Interviewer: What surface of the target does the binder cover?

Designer: The target is a bacterial CBS domain-containing protein. The binder, a nanobody, lies across short helices and loops that offer charged side chains and exposed backbone. Every verdict on binding here is a prediction, and the structures too are computed rather than measured.

Interviewer: Here is the target sequence: MNVKVHELMAASVVTTQPHVTVEHVRGILERNKIGAIPVVDTDGHPVGIVSATDLVADLKAGSPISSVMTEKVYTVPKYEDVSIAARVMRNHKIHRVVVTHEQQVVGILSAFDLLKLVEGHRFVAKNAPTGSKRRGGKRQ

And the starting nanobody: QVQLVESGGGLVQAEGSLRLSCLVSGDLFSDNDVGWYRQAPGKQREFVARISYSGRILYADSVRGRFTISKDNSKKTLYLQMGSLQPEDTAVYYCRLNWDGSYWGQGTQVTVSS

This is the structural model for those sequences.
């Protein structure tokens, strides 16, 4: 597979900063119709990620997002093979990775975005029915 | 699939101490952020303390110096040692694991009487 991460990610990224309030970040997620947002420092480096599920509980609205963010952020470079991003998601049982270029956040890639790789493609069944082996996997 | 079970709550007099425990099932405990939050009746849930995946510890200002968070990776258990308890510490205390969103325990009640 020769698809690179930046080819599937959104053209622009929405980020937030650690001192922004829970209430404000909820608004960002709703207005942008996104399920997660990277938290960045003043240099654009990732310091956390917040998902919609982080904000479901009745959290103190004025609390800084740093008090609820996930500090462990999995990243992949934007020119990396998409297969590496998929492996990271599977190995760590996560649904999103933050995309970086020169240590700055430039995007986010979700497991949902990876579905585009399988649209319109045919796959050979791994456990083919007994007695039909001569047809085998078809190509083209 | 991930389950968090808090224990150790109860009734204690002001200036007393309690130790809370949170047992986390599964293999995600050691390498991810874990922490404690609390929610008093009629109030919103607030941060108490966290151990990040890197081992960095953060406390809310209201508990710094009185509470100590710790964990034992071999027992998959997160602890909160609470000292110098005051009536305003009365709340349901929740354990949290976050790696792909938030996972919460059911909570344990701490009641501090005057």
């Amino acid at each position: 597979m020769n698809v690179k991460v930046h080819e599937l990610m959104a053209a622009s990224v929405v980020t937030t900063q650690p001192h922004v309030t829970v209430e404000h970040v909820r608004g960002i997620l709703e207005r942008n119709k996104i399920g997660a947002i990277p938290v960045v420092d003043t240099d654009g480096h990732p310091v956390g990620i917040v998902s919609a599920t982080d904000l479901v509980a009745d959290l103190k609205a004025g609390s800084p997002i740093s008090s609820v963010m996930t500090e462990k952020v999995y990243t992949v470079p934007k020119y990396e093979d998409v297969s590496i991003a998929a492996r990271v998601m599977r190995n760590h049982k996560i649904h999103r990775v933050v995309v970086t270029h020169e240590q700055q956040v430039v995007g986010i890639l979700s497991a949902f975005d990876l579905l585009k790789l399988v649209e319109g493609h045919r796959f050979v069944a791994k456990n083919a029915p007994t007695g039909s082996k001569r047809r085998g996997g078809k190509r083209q | 699939q991930v389950q968090l079970v808090e224990s150790g709550g109860g009734l204690v007099q002001a200036e007393g101490s309690l130790r809370l425990s949170c047992l986390v099932s599964g293999d995600l405990f050691s390498d991810n952020d874990v922490g404690w939050y609390r929610q008093a009746p009629g109030k919103q849930r607030e941060f108490v303390a966290r151990i990040s995946y890197s081992g960095r510890i953060l406390y809310a200002d209201s508990v710094r110096g009185r509470f100590t968070i710790s964990k034992d990776n071999s027992k998959k258990t997160l602890y909160l040692q609470m000292g110098s308890l005051q009536p305003e510490d009365t709340a349901v205390y929740y354990c949290r694991l976050n790696w792909d969103g938030s996972y919460w325990g059911q909570g344990t009640q701490v009641t501090v009487s005057s």

Numbering is sequential along each chain, with no antibody scheme. Each round changes the parent, the best design so far.

We begin with N32R in CDR1 and Y53W in CDR2. N32 grazes target K72, and Y53 rests against target E71 and K72. Good idea or bad idea for binding?

Designer: Good idea: predicted affinity rises, and this becomes the parent. W53 covers the same two residues, R32 brushes target H92, and binder D31 loses a backbone hydrogen bond to target K72. The broader ring may pack better, but either change could be responsible.

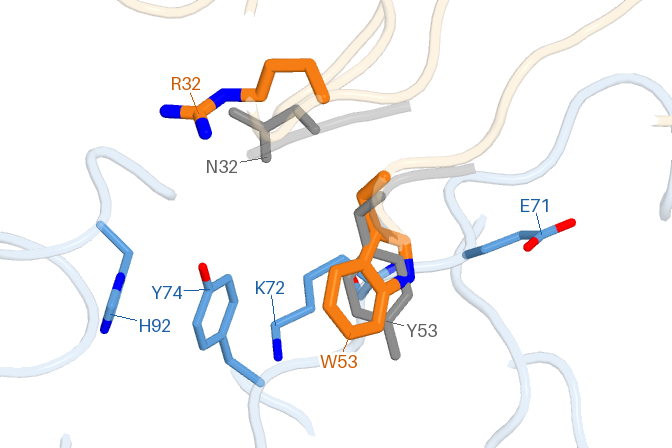
Y53W and N32R near target E71, K72, Y74 and H92, with old side chains gray, new ones orange and target residues blue. Throughout, dashed lines are the polar contacts of just the one model drawn; a bond that most other predictions lack is treated as absent in the text.

Interviewer: R56, in CDR2, forms a salt bridge with target E71. Does R56Q strengthen, weaken or preserve binding?

Designer: Weakens it greatly, by this estimate. Q56 finds no lasting contact. A neutral amide cannot replace the charge pairing, which suggests E71 needs a positive partner nearby.

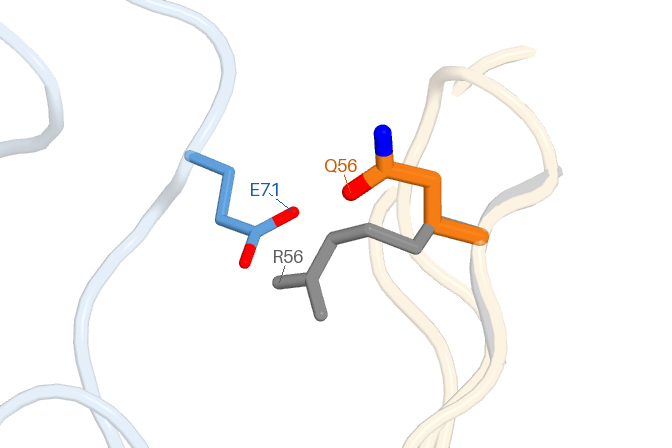
R56Q beside target E71.

Interviewer: D33 hydrogen-bonds to the backbone of target E71, and S102, in CDR3, to target D54. How do D33L and S102Y affect the bound state?

Designer: It is predicted to be severely destabilised. No reliable pose emerges, so there are no new contacts to read. Losing two small polar anchors is a plausible cause.

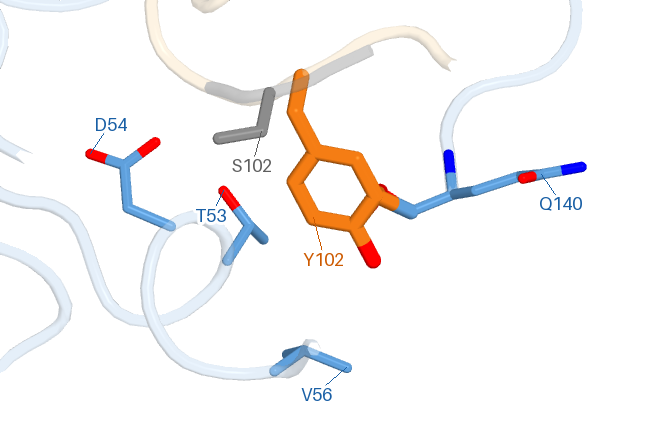
S102Y near target T53, D54 and V56.

Interviewer: R32 brushes target H92, while G101 in CDR3 skims target S51, T53 and D54. Do R32Q and G101T improve binding, or are they a liability?

Designer: A predicted liability. T101 gains a hydrogen bond to target T53, but Q32 has no steady partner. The cost could lie in losing arginine's reach or glycine's flexibility.

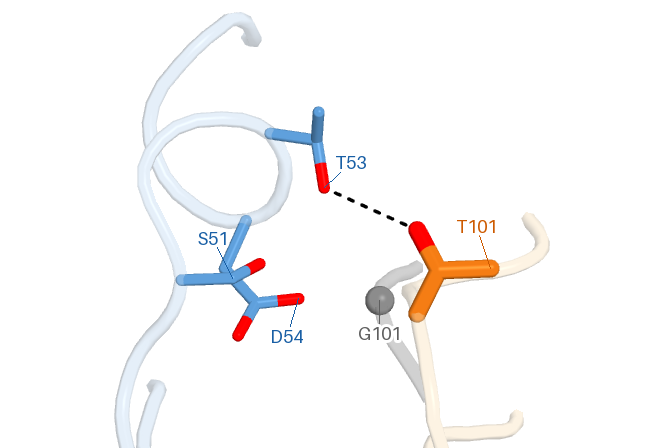
G101T beside target S51, T53 and D54.

Interviewer: D27 in CDR1 grazes target K93. W99 in CDR3 packs against target Y74 and I94 and bonds to the backbone of H92 and K93. S102 holds target D54. Would a D27Q, W99L, S102H variant lose grip?

Designer: Yes, its modelled grip loosens. Q27 still grazes K93, and L99 only skims H92 and K93. H102 bonds to and leans on D54, but without serine's backbone bond. Binder R32 gains bonds to target Y74 and H92, evidently not enough to compensate.

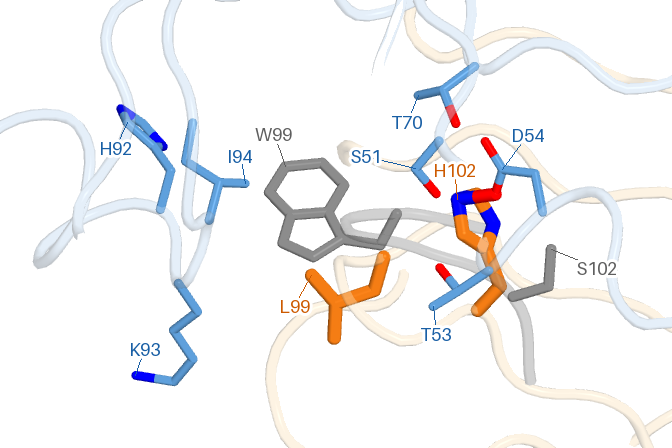
W99L and S102H near target D54, H92, K93 and I94.

Interviewer: N98, in CDR3, hydrogen-bonds to target T70 and the backbone of M69. Is N98H a good idea or a bad one?

Designer: Good: computed affinity rises, and H98 is carried forward. It keeps both bonds and also packs against T70, while binder D33 gains a bond to the backbone of target K72. Histidine probably suits this spot by combining polar atoms with a flat packing surface.

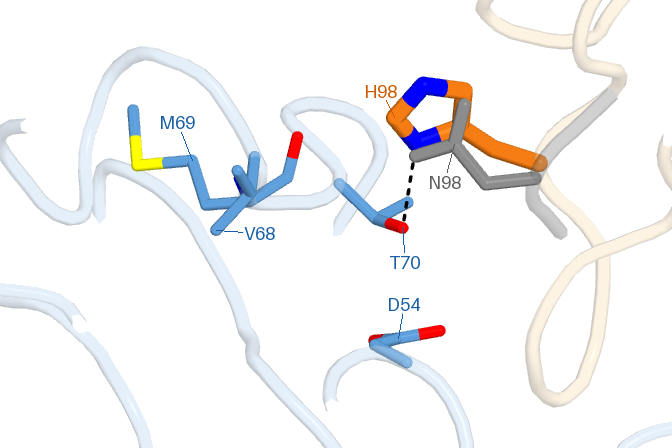
N98H near target V68, M69 and T70.

Interviewer: D31 in CDR1 lightly touches target K72. D33 rests on target E71 and bonds to the backbone of E71 and K72. What is your estimate for D31W with D33E?

Designer: Much weaker binding, by this estimate. W31 finds no stable contact. E33 keeps the backbone bonds but brings its charge close to E71, and binder R50 and S52 stop packing there. Repulsion from the longer acid may contribute, though it isn't tested alone.

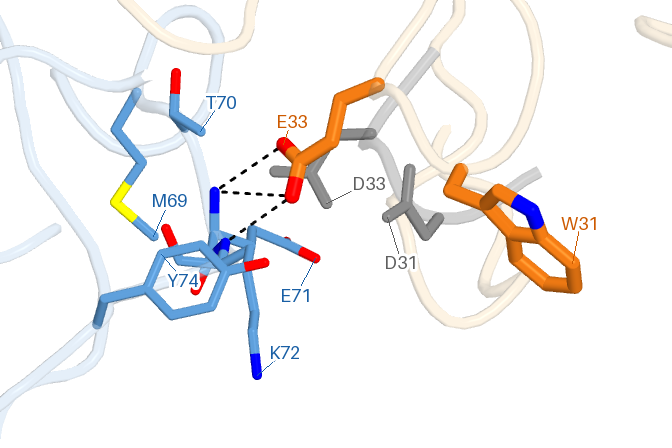
D33E and D31W near target T70, E71 and K72.

Interviewer: R50, in CDR2, salt-bridges target E71 and bonds to the backbone of target S66 and S67. W53 lies against target E71 and K72. What do R50L and W53D do to the bound state?

Designer: They destabilise it heavily in the prediction, leaving no trustworthy pose. Removing a positive charge and adding a negative one beside E71 is probably a poor match, and leucine's side chain cannot hydrogen-bond.

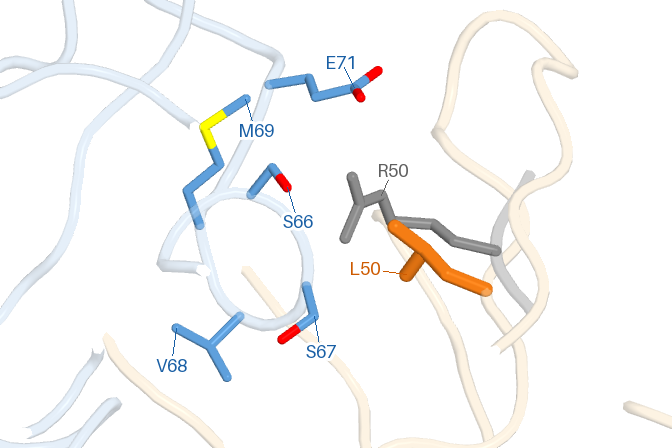
R50L near target S66, S67 and E71.

Interviewer: L28 in CDR1 has no steady contact. In CDR2, S52 rests against target E71 and L58 grazes target S66. Are L28T, S52N and L58K an improvement or a liability?

Designer: They improve predicted binding, and all three enter the parent. N52 both packs against E71 and hydrogen-bonds to it. T28 still has no partner, and K58 only grazes S66. The amide's bond is the most visible explanation, but the credit cannot be divided.

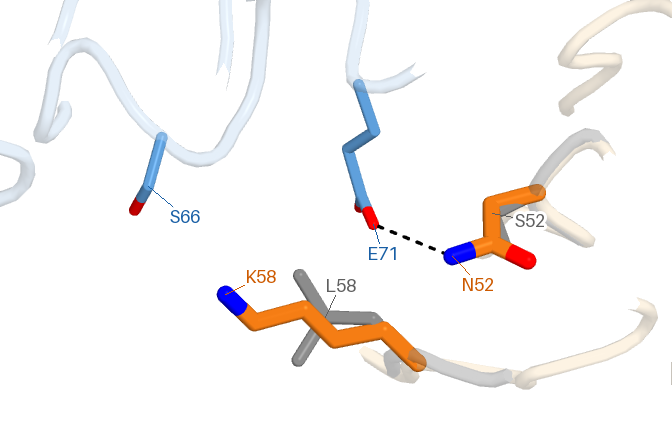
S52N and L58K near target S66 and E71.

Interviewer: D31 skims target K72 and Y74, W53 covers target E71 and K72, and H98 bonds to and packs against target T70. Would D31E, W53Y and H98I loosen the grip?

Designer: Yes, it is expected to loosen. E31 has no lasting contact, Y53 packs on the same pair, and I98 keeps the packing but cannot make the bond. Binder R32 also loses its bond to target Y74, and D33 its bond to K72. The missing polar contacts may explain it.

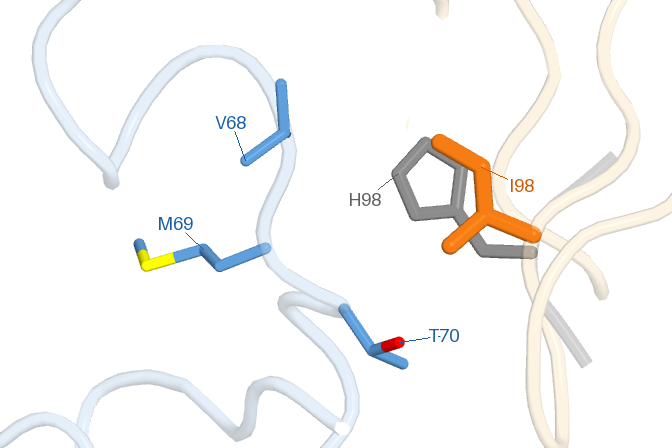
H98I near target V68, M69 and T70.

Interviewer: R32 bonds to target Y74 and the backbone of H92, and D33 to the backbone of target E71 and K72. R32L with D33S: good idea or bad?

Designer: Bad; predicted binding drops sharply. Neither new residue holds a steady contact. Leucine lacks arginine's hydrogen-bond donors and serine is probably too short, so CDR1 loses both footholds.

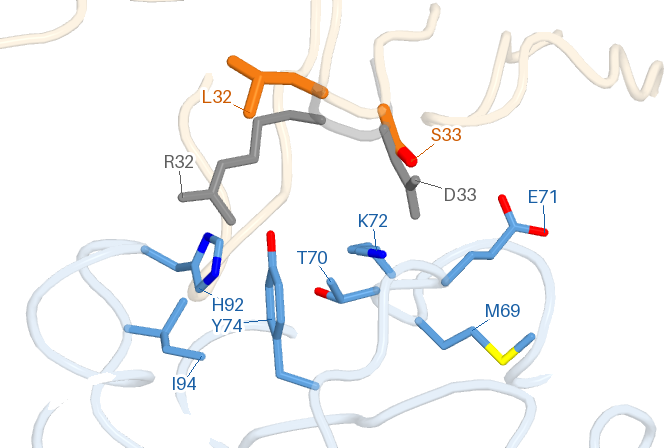
D33S and R32L near target E71, K72, Y74 and H92.

Interviewer: D31 only brushes target K72 and Y74, as K58 does target S66. Do D31Q and K58T strengthen, weaken or preserve binding?

Designer: They roughly preserve it, by this estimate, and the parent stays. Both light contacts disappear, as does R32's bond to target Y74. These positions seem peripheral, and that bond may be dispensable.

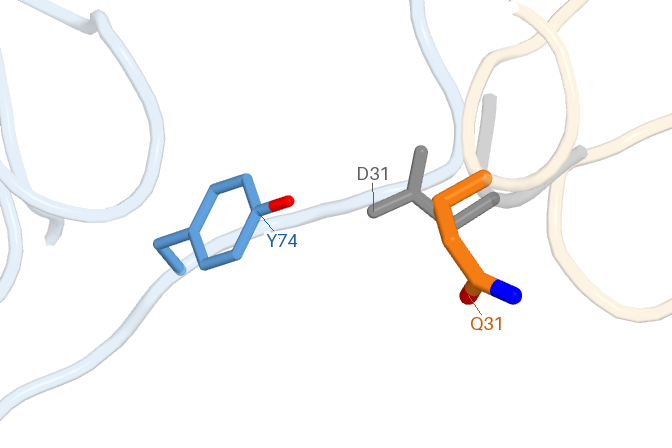
D31Q near target Y74.

Interviewer: R50 ties together target S66, S67 and E71. In CDR3, R96 salt-bridges target D54 and bonds to the backbone of V68, while D100 packs against target I94 and H95 and bonds to H95. How would you characterise R50K, R96H and D100S?

Designer: The modelled bound state is strongly destabilised. K50 keeps the salt bridge but drops S67, and S100 keeps the H95 bonds with less packing. H96 loses both partners. Being shorter and mostly uncharged, it is my main suspect, although binder R32 and D33 also lose bonds.

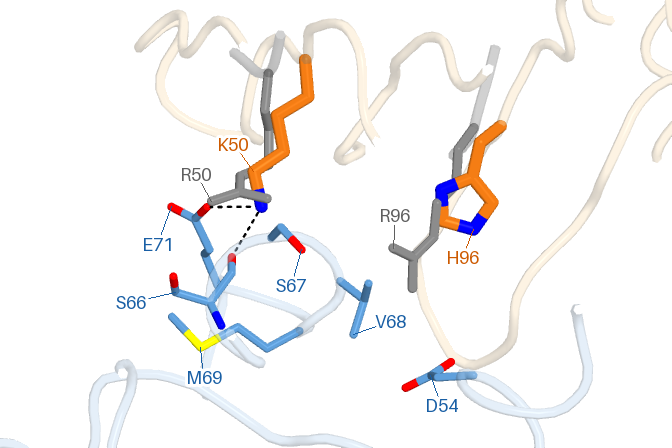
R50K and R96H near target D54, S66, S67, V68 and E71.

Interviewer: D31 skims target K72 and Y74, and G101 target S51, T53 and D54. W99 packs against target K93 and bonds to the backbone of H92 and K93. Are D31N, W99T and G101S a help or a liability?

Designer: Neither; they are about neutral in the prediction, so the parent remains. N31 skims the same residues, S101 brushes target T53, and T99 merely grazes target T70. The contacts don't explain why losing tryptophan's interactions costs so little.

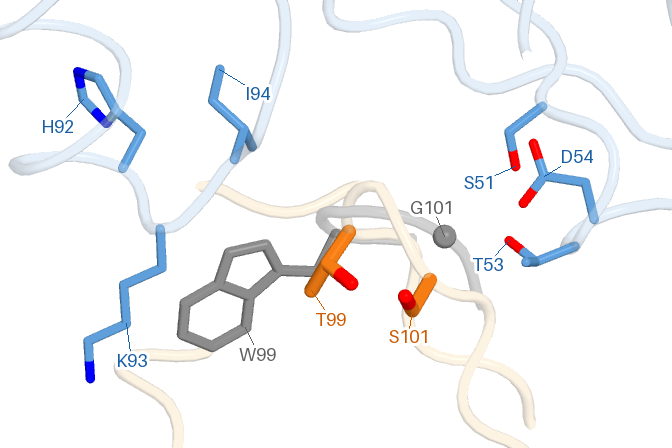
W99T and G101S near target T53, D54, H92 and K93.

Interviewer: S102 holds target D54 through both side chain and backbone. Would S102H alone lose grip?

Designer: Yes, the computed grip loosens. H102 gives up D54 and leans on target T53. Histidine did bond to D54 in round five, but lacked the backbone bond there too, so small serine probably fits this acid better.

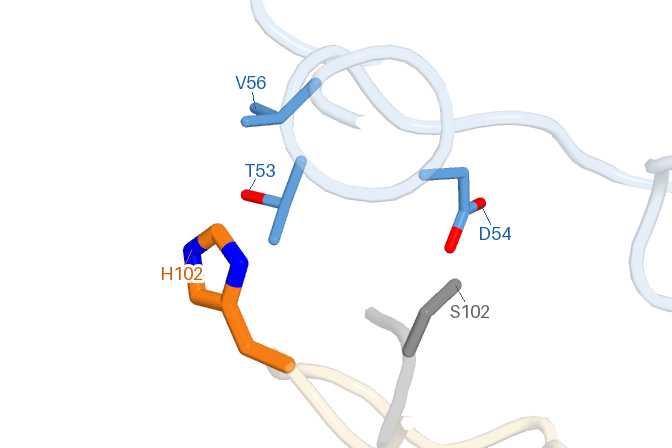
S102H near target T53, D54 and V56.

Interviewer: D33 bonds to the backbone of target E71 and K72, and G101 lies lightly by target S51, T53 and D54. Are D33R and G101T a good idea or a bad one?

Designer: Bad; predicted binding falls steeply, with no dependable pose. A positive charge might seem to suit E71, but backbone NH groups need an acceptor, which arginine's side chain lacks. That is an inference, and T101 may share the blame.

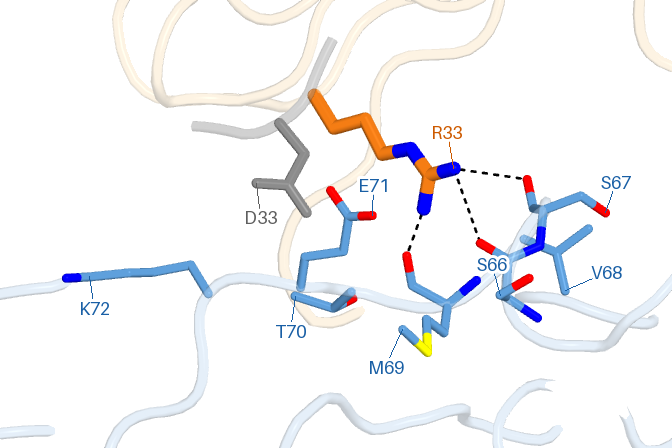
D33R near target T70, E71 and K72.

Interviewer: H98 bonds to target T70 and packs against it. What is your best estimate for H98R?

Designer: It weakens binding greatly, by this estimate. R98 packs against target M69 and T70 without the hydrogen bond. Binder R32 loses both its bonds, and D33 loses one. The long, charged side chain probably disturbs neighbouring CDR1.

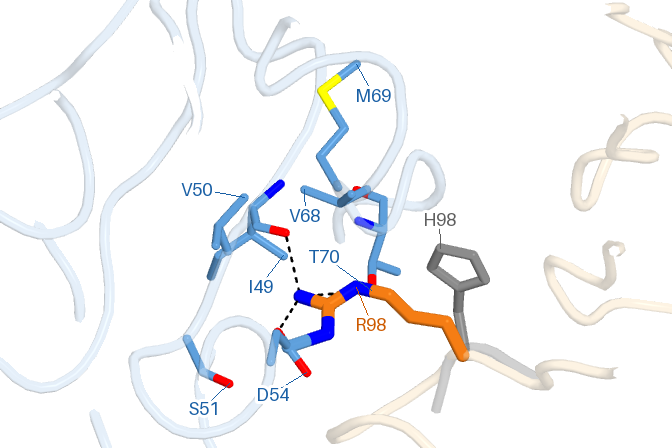
H98R near target V68, M69 and T70.

Interviewer: N52 bonds to target E71, W53 covers target E71 and K72, and H98 holds target T70. What is the impact of N52S, W53Y and H98Q on the bound state?

Designer: It is predicted to be destabilised. S52 only grazes E71, while Y53 still packs. Q98 bonds to T70 and the backbone of target V68 and M69 but loses the packing, and binder R32 loses its bonds. Extra bonds at 98 apparently don't offset the combined losses.

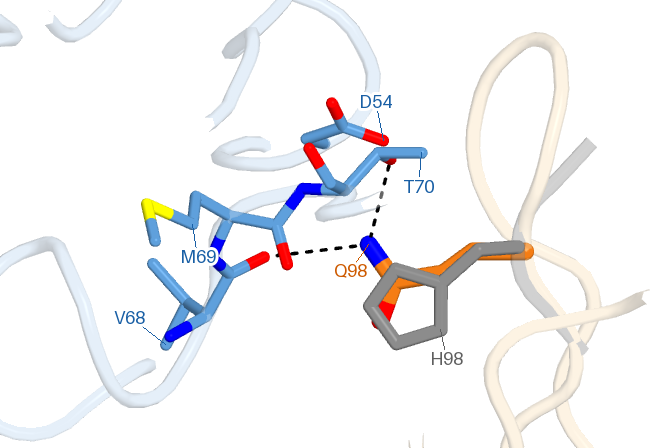
H98Q near target V68, M69 and T70.

Interviewer: Which design comes out best overall?

Designer: The one from round nine, carrying L28T, N32R, S52N, Y53W, L58K and N98H. Its predicted binding is far better than the start's, and its interface is modelled with confidence.

Its sequence is: QVQLVESGGGLVQAEGSLRLSCLVSGDTFSDRDVGWYRQAPGKQREFVARINWSGRIKYADSVRGRFTISKDNSKKTLYLQMGSLQPEDTAVYYCRLHWDGSYWGQGTQVTVSS

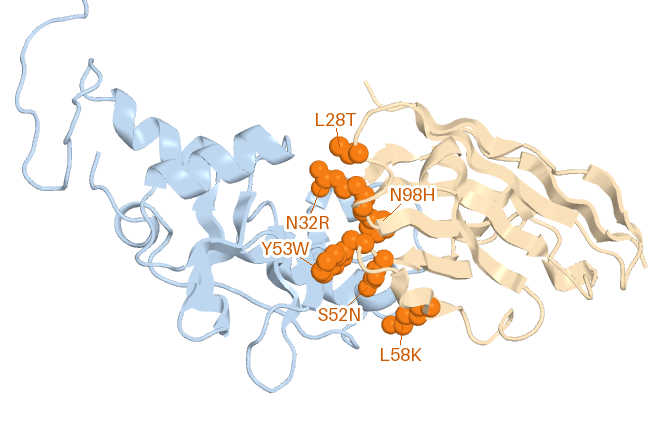
The final complex, with the target pale blue, the binder pale orange and side chains that differ from the start as orange spheres.

Interviewer: So what does this target want from a binder?

Designer: The predictions favor positive and polar partners around its acids. Target E71 is met by binder R50 and N52, with W53 packed alongside, and the arginine at 56 matters greatly even though it shows no steady contact in the final model. Target D54 pairs with binder R96 and a small serine at 102.

They also favor a short acceptor, aspartate, at binder 33 for the backbone of target E71 and K72, and a compact polar ring, histidine, at 98 against target T70. Binder R32 reaches target Y74 and H92, and D100 holds target H95. Framework residues Y37, Q39, Q44, R45, F47 and W104 cover target A57 to A61 and S67, though none is varied here.

Binder positions 31, 58 and 99 tolerate some substitutions. The predictions argue against removing positive charge near E71 or D54, putting bulk at 102 or arginine at 98, and replacing D33, although that residue is only ever changed alongside another.